# Shaping a minibinder for a proline-rich surface

How does a helix grip a surface made largely of loops? The site considered here, on an Immunity protein 35 domain-containing protein from Thermomonosporaceae, mixes proline and tryptophan rings with exposed backbone and a few charges. A binder must cover the nonpolar patches while giving the polar groups partners to replace water.

Nothing here is measured: all structures and outcomes are computed predictions.

Target sequence: MITREQVVERSRAMFDNAPSARGRRFDVGVHEFDLGFVVWPVEPPPADWSRPPSTIGGSVLVIDRQTGRSSVWPRLAAPQVAELYRRSLSS

Starting minibinder, 91 residues: MSLRERLAAVFDRFVEAAERNPGVSDEFRRRAREAREAARRVARRDPRSRDLLRRIIAAFEELDAEPPPELGPIKDLIRLAQYLAHILLAQ

Each candidate is made from the running best, initially the starting design, and compared with it. Target residues are always introduced as such; all others belong to the binder.

## 1. N21G+E70K

Both positions lie in loops. N21 hydrogen-bonds to target Q80, while E70 pairs backbone to backbone with target A78 and rests against target P79. True or false: N21G+E70K weakens predicted binding?

Prediction: True, by a large margin. No reliable bound arrangement emerges. Glycine may loosen its loop, or the charge reversal may be unfavorable, but the two effects cannot be separated.

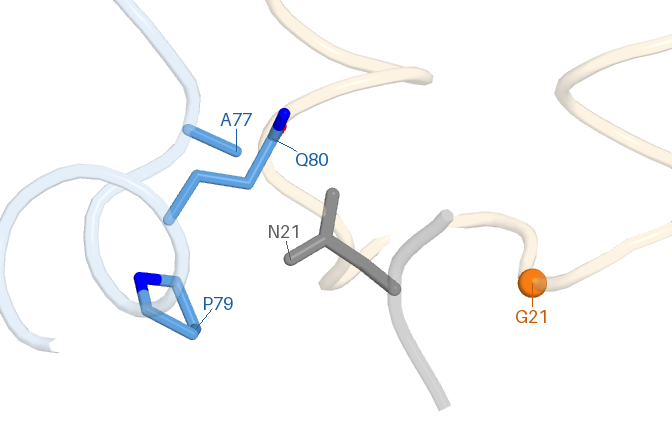
N21G, overlaid on the earlier pose, near target A77, P79 and Q80, with the old side chain gray, the new one orange and target residues blue. Here and below, any dashes link polar atoms that lie close in one sampled model; the text counts only contacts that most of the models share.

## 2. P73L

P73, in helix 4, touches target W40 and A78, and its backbone hydrogen-bonds to target R75. Compared with the running best, does P73L improve modelled binding?

Prediction: No, binding declines sharply, and the binder cannot be placed with confidence. Proline's compact, rigid ring may suit this spot better than a projecting side chain.

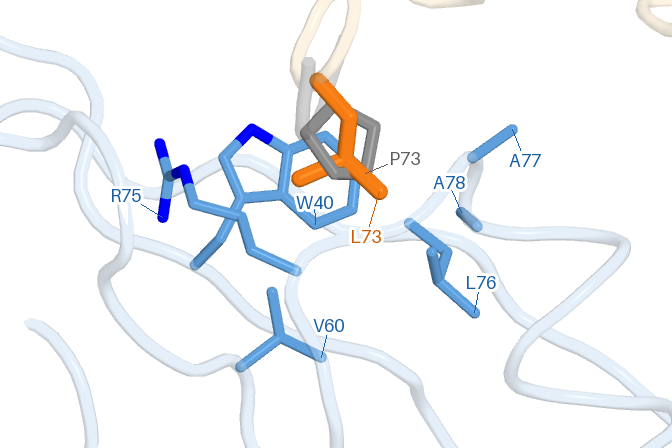
P73L beside target W40, R75, L76 and A78.

## 3. L77I+Q82M

In helix 4, L77 grazes target I56 and Q82 lies against target W49. Is L77I+Q82M expected to be a stronger binder?

Prediction: No, it is weaker. Both new residues keep those contacts, but D76 loses its hydrogen bond to the backbone of target I56. Either mutation might nudge the helix out of position.

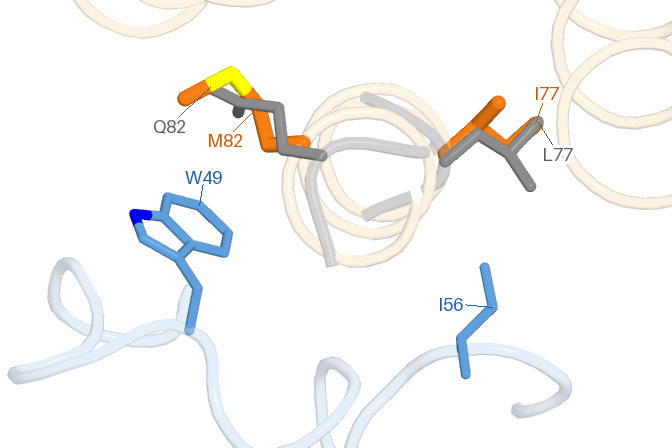
Q82M and L77I with target W49 and I56.

## 4. D76S+H86R

D76, in helix 4, nestles among target P53, T55, I56 and R75, forming a salt bridge with the arginine and a hydrogen bond to the isoleucine's backbone. Farther along, H86 touches target W49. How does the computed binding of D76S+H86R compare with the running best?

Prediction: It is far weaker, with no dependable pose. Serine cannot form the salt bridge, a plausible cause, although the longer arginine at 86 may contribute.

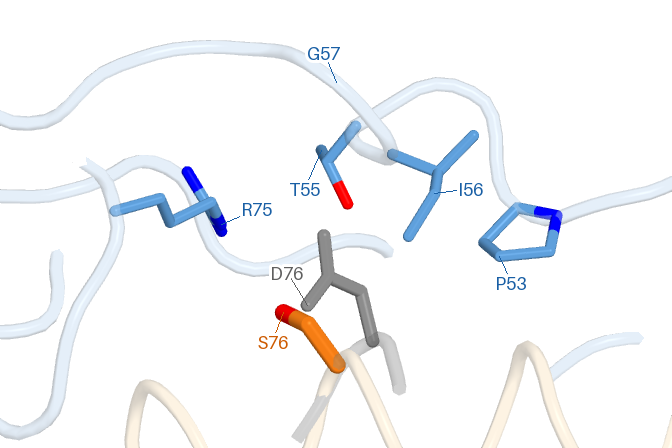
D76S, overlaid on the earlier pose, among target P53, T55, I56 and R75.

## 5. P73Y+Y83W

P73 meets target W40, R75 and A78, while Y83, also in helix 4, lies along target W49, S50, R51 and P52. How would P73Y+Y83W change the modelled interaction?

Prediction: It would weaken it greatly. No convincing complex forms. Both mutations add bulk, and either could crowd a close fit.

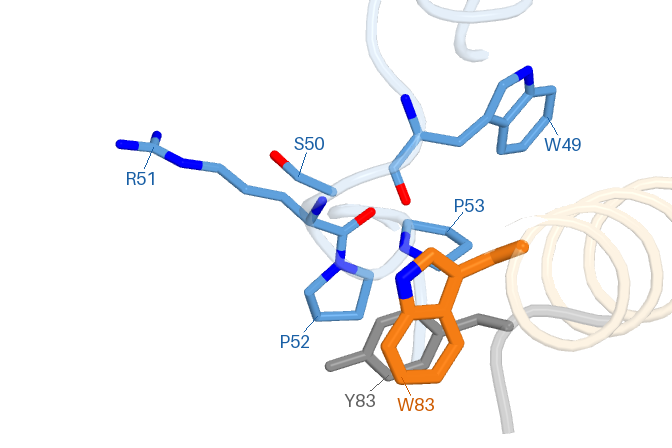
Y83W beside the target loop from W49 to P53.

## 6. I87Q

I87, near the end of helix 4, makes no consistent target contact. True or false: I87Q weakens predicted binding?

Prediction: False, binding strengthens, and I87Q is carried forward. Q87 hydrogen-bonds to the backbone of target W49, and H86 gains a hydrogen bond to the same residue, while N21 loses its bond to target Q80. The amide offers polar chemistry that isoleucine lacks, which probably helps secure this end of the helix.

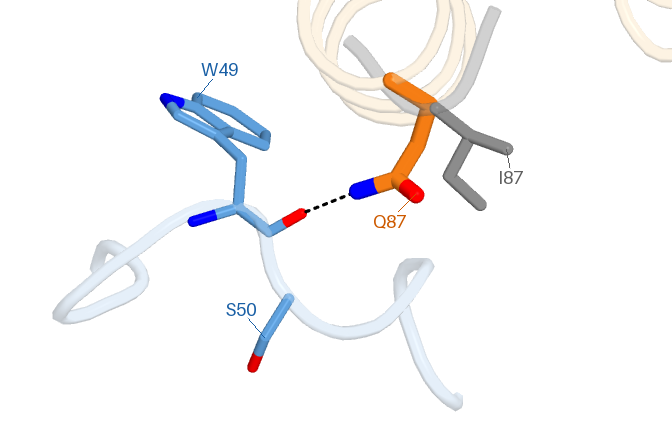
I87Q with target W49 and S50.

## 7. L80Y

L80, midway along helix 4, sits against target P53 and I56. Does L80Y improve computed binding over the new running best?

Prediction: No, binding is on a par, and leucine stays. Y80 keeps both contacts and adds target P52, while R79 reaches target P46. There seems to be room for a ring, but extra contact brings no clear benefit.

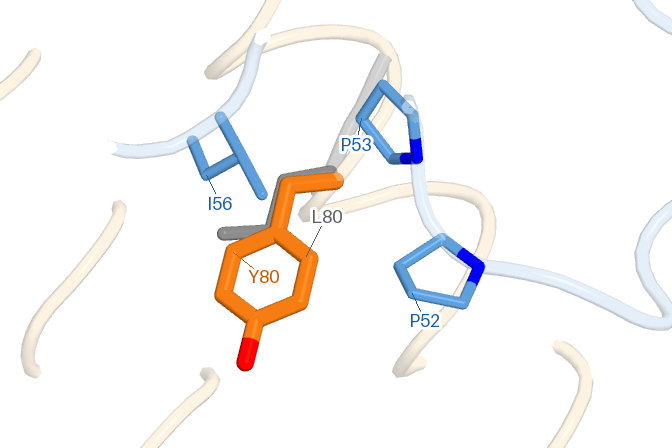
L80Y against target P52, P53 and I56.

## 8. D76E+L80M

D76 retains its neighbors and its salt bridge to target R75, though its hydrogen bond now goes to target T55. L80 covers target P53 and I56. Is D76E+L80M predicted to be a stronger binder?

Prediction: No, it is much weaker, and its placement is uncertain. Glutamate preserves the charge, so its extra length may be the problem, but methionine could also be responsible.

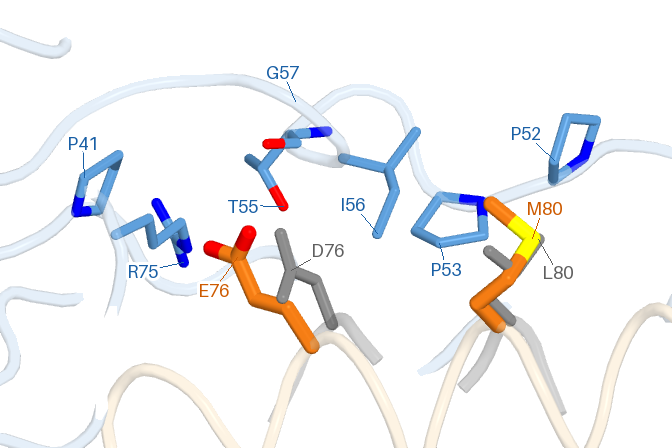
D76E and L80M, overlaid on the earlier pose, near target P53, T55, I56 and R75.

## 9. D76A

This mutation trims D76 to a methyl side chain, removing the carboxylate that engages target T55 and R75. How would you describe the expected binding of D76A beside the running best?

Prediction: It binds far more weakly, without a trustworthy pose. The loss now belongs to position 76 alone. Together with the serine and glutamate candidates, it suggests that aspartate's charge, and perhaps its short reach, suit this site.

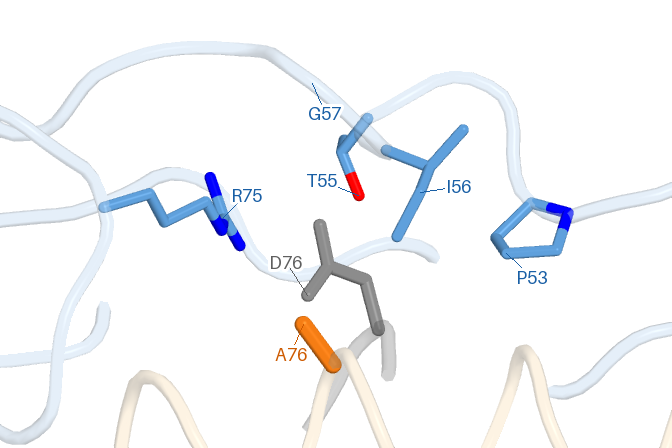
D76A, overlaid on the earlier pose, with target T55, I56 and R75.

## 10. Y83Q

Y83 spreads its ring along the target loop from W49 to P52. How would Y83Q change the predicted interaction?

Prediction: It would weaken it severely, leaving no well-defined complex. Flexible, polar glutamine probably cannot replace a flat aromatic face. Whether another ring could serve remains open, since tryptophan appears only alongside P73Y.

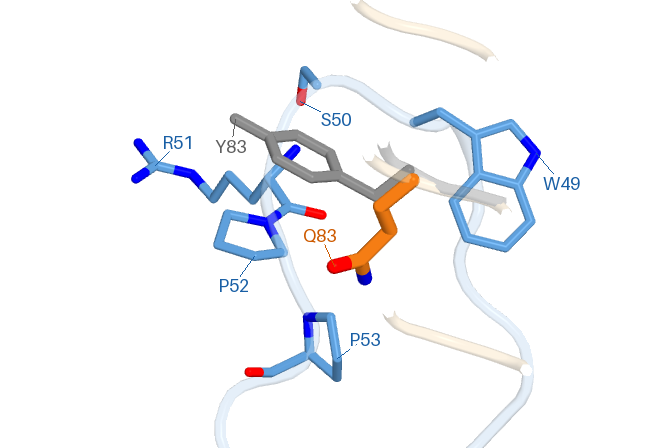
Y83Q, overlaid on the earlier pose, along target W49 to P53.

## 11. R79K

R79, in helix 4, hydrogen-bonds to the backbones of target E43 and P44 and leans on target W49 and P53. True or false: R79K weakens modelled binding?

Prediction: True, it becomes weaker. K79 keeps only target P53, and D76 loses its packing against target P53 and T55. Positive charge alone seems insufficient: arginine's flat guanidinium group can bridge backbone carbonyls while lying against a ring.

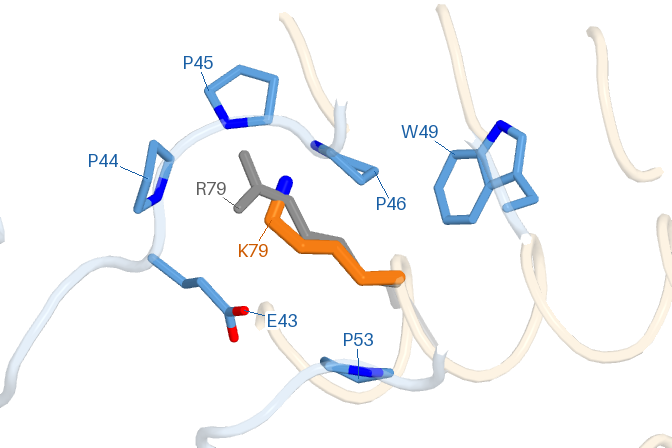
R79K among target E43, P44, W49 and P53.

## 12. H86K

H86 both touches and hydrogen-bonds to target W49. Compared with the running best, does H86K improve predicted binding?

Prediction: No, binding declines steeply. K86 still touches the tryptophan but lacks the hydrogen bond, and Y83 loses contact with target S50. Histidine's compact ring may position a polar group in a way that long, flexible lysine or arginine cannot.

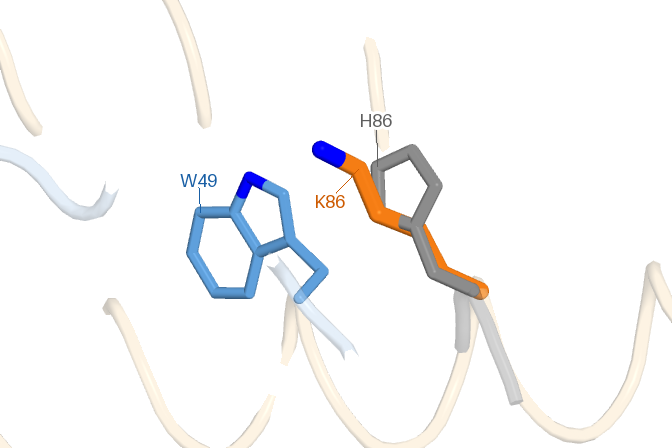
H86K next to target W49.

## 13. G72I

G72, at the start of helix 4, has no side chain and hydrogen-bonds to target W40 through its backbone. Is G72I expected to be a stronger binder?

Prediction: Yes, stronger, and G72I joins I87Q in the running best. I72 trades that hydrogen bond for packing against target W40 and R75, and covering this surface probably explains the gain.

Its neighbors also adjust. E70 leaves target P79 to rest on target H31 and A78. P73 gains target L76, giving up its contact with target W40 and its hydrogen bond to target R75.

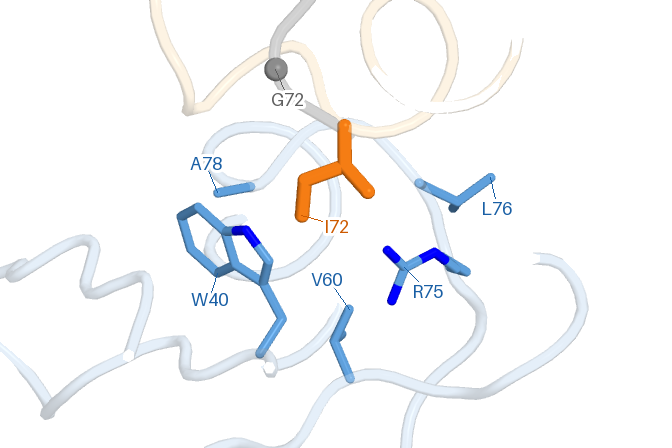
G72I, with the old binder overlaid on the new pose, near target W40, V60 and R75.

## 14. N21E+F60L

Neither N21, in a loop, nor F60, in helix 3, holds a lasting target contact in the running best. How does the computed binding of N21E+F60L compare?

Prediction: It binds more tightly, and both mutations are kept. Neither new residue engages the target steadily, so the contacts do not explain the gain. An effect on the binder's own fold or charge is possible, and neither mutation can take sole credit.

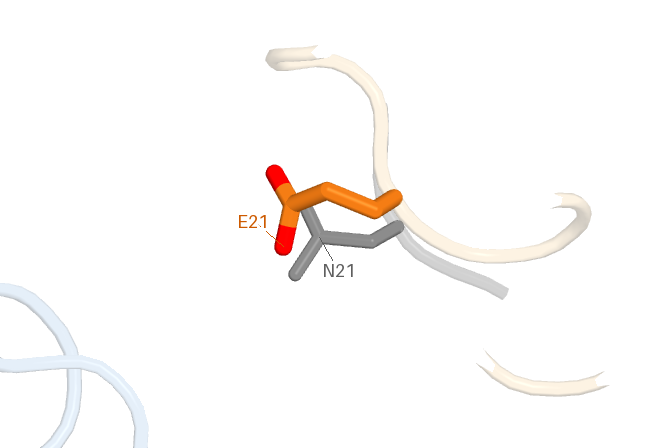
N21E, with no target residue near enough to draw.

## 15. P73F+R79Y

P73 now rests on target L76 and A77. R79 still bonds to the backbones of target E43 and P44 and touches target W49 and P53. How would P73F+R79Y change the modelled interaction?

Prediction: It would weaken it greatly. F73 only brushes target R75 and L76. Y79 contacts target P46, W49 and P53 but makes neither backbone hydrogen bond. Poorer fit at either position could account for the loss.

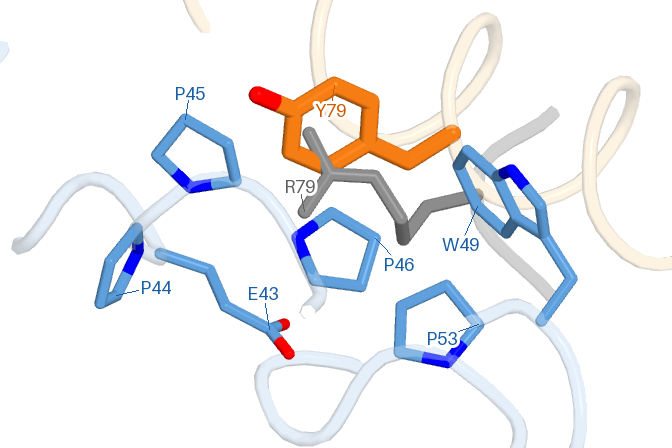
R79Y among target E43, P44, P46, W49 and P53.

## 16. E70I+Q87Y

E70 lies against target H31 and A78, pairing with the latter's backbone. Q87 now only skims target W49 and S50. True or false: E70I+Q87Y weakens predicted binding?

Prediction: True, it becomes far weaker, with no reliable docking arrangement. Branched isoleucine might disturb the loop's backbone pairing, or tyrosine might crowd the other end of the interface.

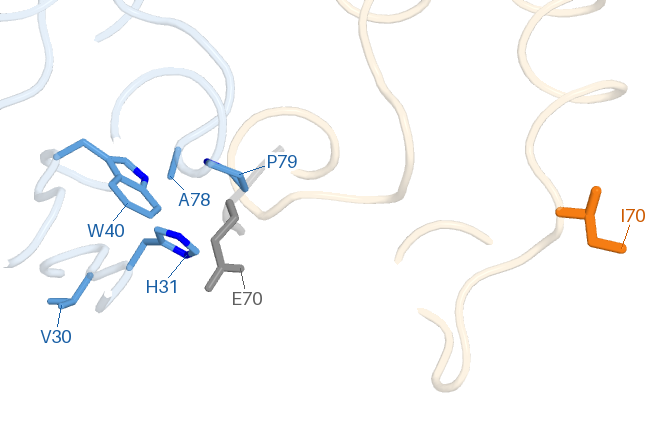
E70I, overlaid on the earlier pose, near target H31, W40 and A78.

## 17. P73Y

P73, which contacts target L76 and A77, becomes tyrosine with no accompanying mutation. Does P73Y improve computed binding over the running best?

Prediction: No, binding falls sharply. Y73 finds no stable target contact, although D76 gains packing against target R75. As with leucine and phenylalanine, the larger side chain may fit poorly, or the first turn of the helix may need proline's rigidity.

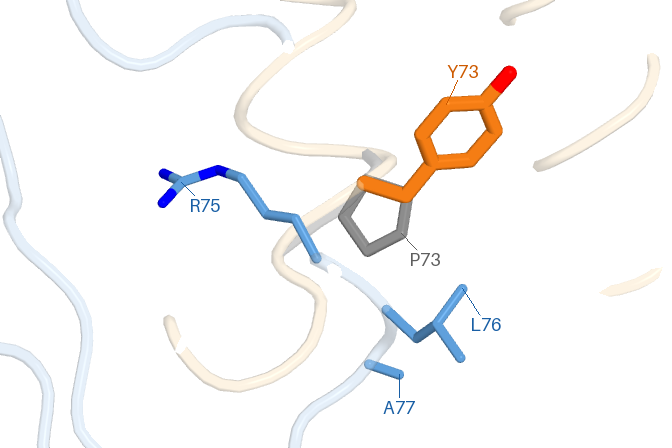
P73Y beside target R75, L76 and A77.

## 18. L3E

L3 sits in helix 1 and has no regular contact with the target. Is L3E predicted to be a stronger binder?

Prediction: No, it is far weaker. E3 has no regular contact either, so the interface offers no explanation. Replacing a hydrophobic residue with a charge may disrupt packing between the binder's helices.

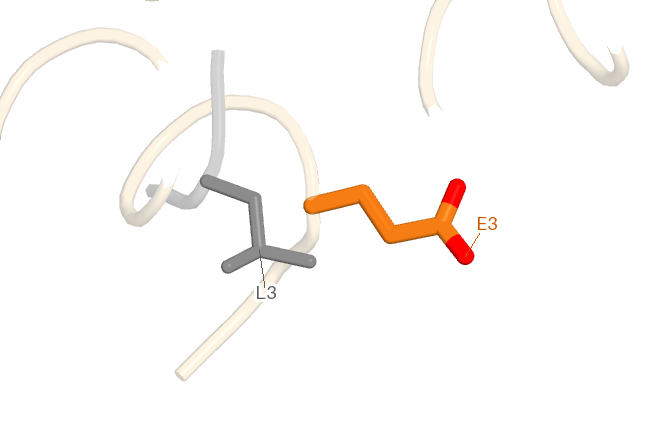
L3E, with the old binder overlaid on the new pose and no target residue near enough to draw.

## 19. Q87T

Q87 lightly touches target W49 and S50, and threonine is a shorter polar replacement. How would you describe the expected binding of Q87T beside the running best?

Prediction: It binds much more weakly, and no pose is credible. Such light contacts hardly explain so large a loss. Glutamine may support the helix better than threonine or the original isoleucine, both of which branch near the backbone.

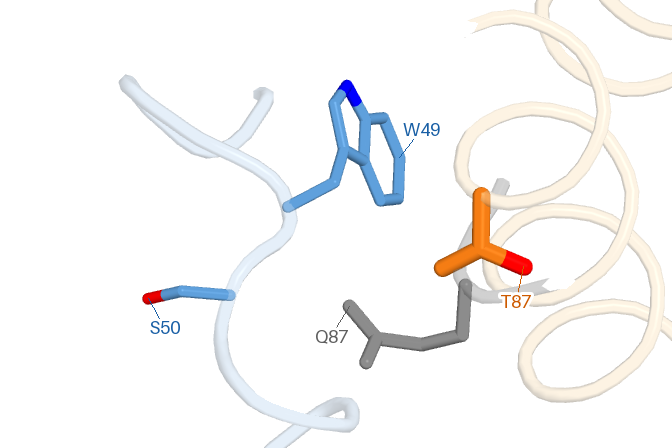
Q87T with target W49 and S50.

## What this target wants from a binder

The best design overall is candidate 14, carrying N21E+F60L+G72I+I87Q. It is predicted to bind far better than the start, and its interface is modelled with confidence.

Final sequence: MSLRERLAAVFDRFVEAAEREPGVSDEFRRRAREAREAARRVARRDPRSRDLLRRIIAALEELDAEPPPELIPIKDLIRLAQYLAHQLLAQ

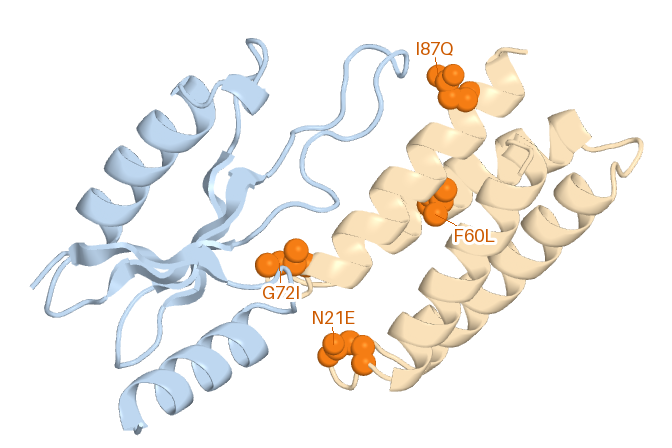
The whole final complex, with the target pale blue, the binder pale orange and side chains that differ from the start as orange spheres.

The predictions favor an interface carried by helix 4 and the loop before it. At one end, E70 pairs with the backbone of target A78, hydrophobic I72 covers target W40 and R75, and compact P73 fits against target L76 and A77. In the middle, they favor aspartate at 76 for the salt bridge to target R75, and arginine at 79 for the backbones of target E43 and P44. Position 80 accepts leucine or tyrosine.

At the other end, R79, Q82, Y83 and H86 gather around target W49. The preferred side chains there are tyrosine at 83 to lie along the proline-rich loop, histidine at 86 to hydrogen-bond, and glutamine at neighboring 87. Away from the interface, the predictions favor leucine at 3 and the pair E21 and L60.

They argue against bulky replacements for P73, removing the carboxylate at 76 or the ring at 83, and placing glutamate at 3. Even mild-looking substitutions, such as lysine at 79 or 86 and threonine at 87, reduce predicted binding.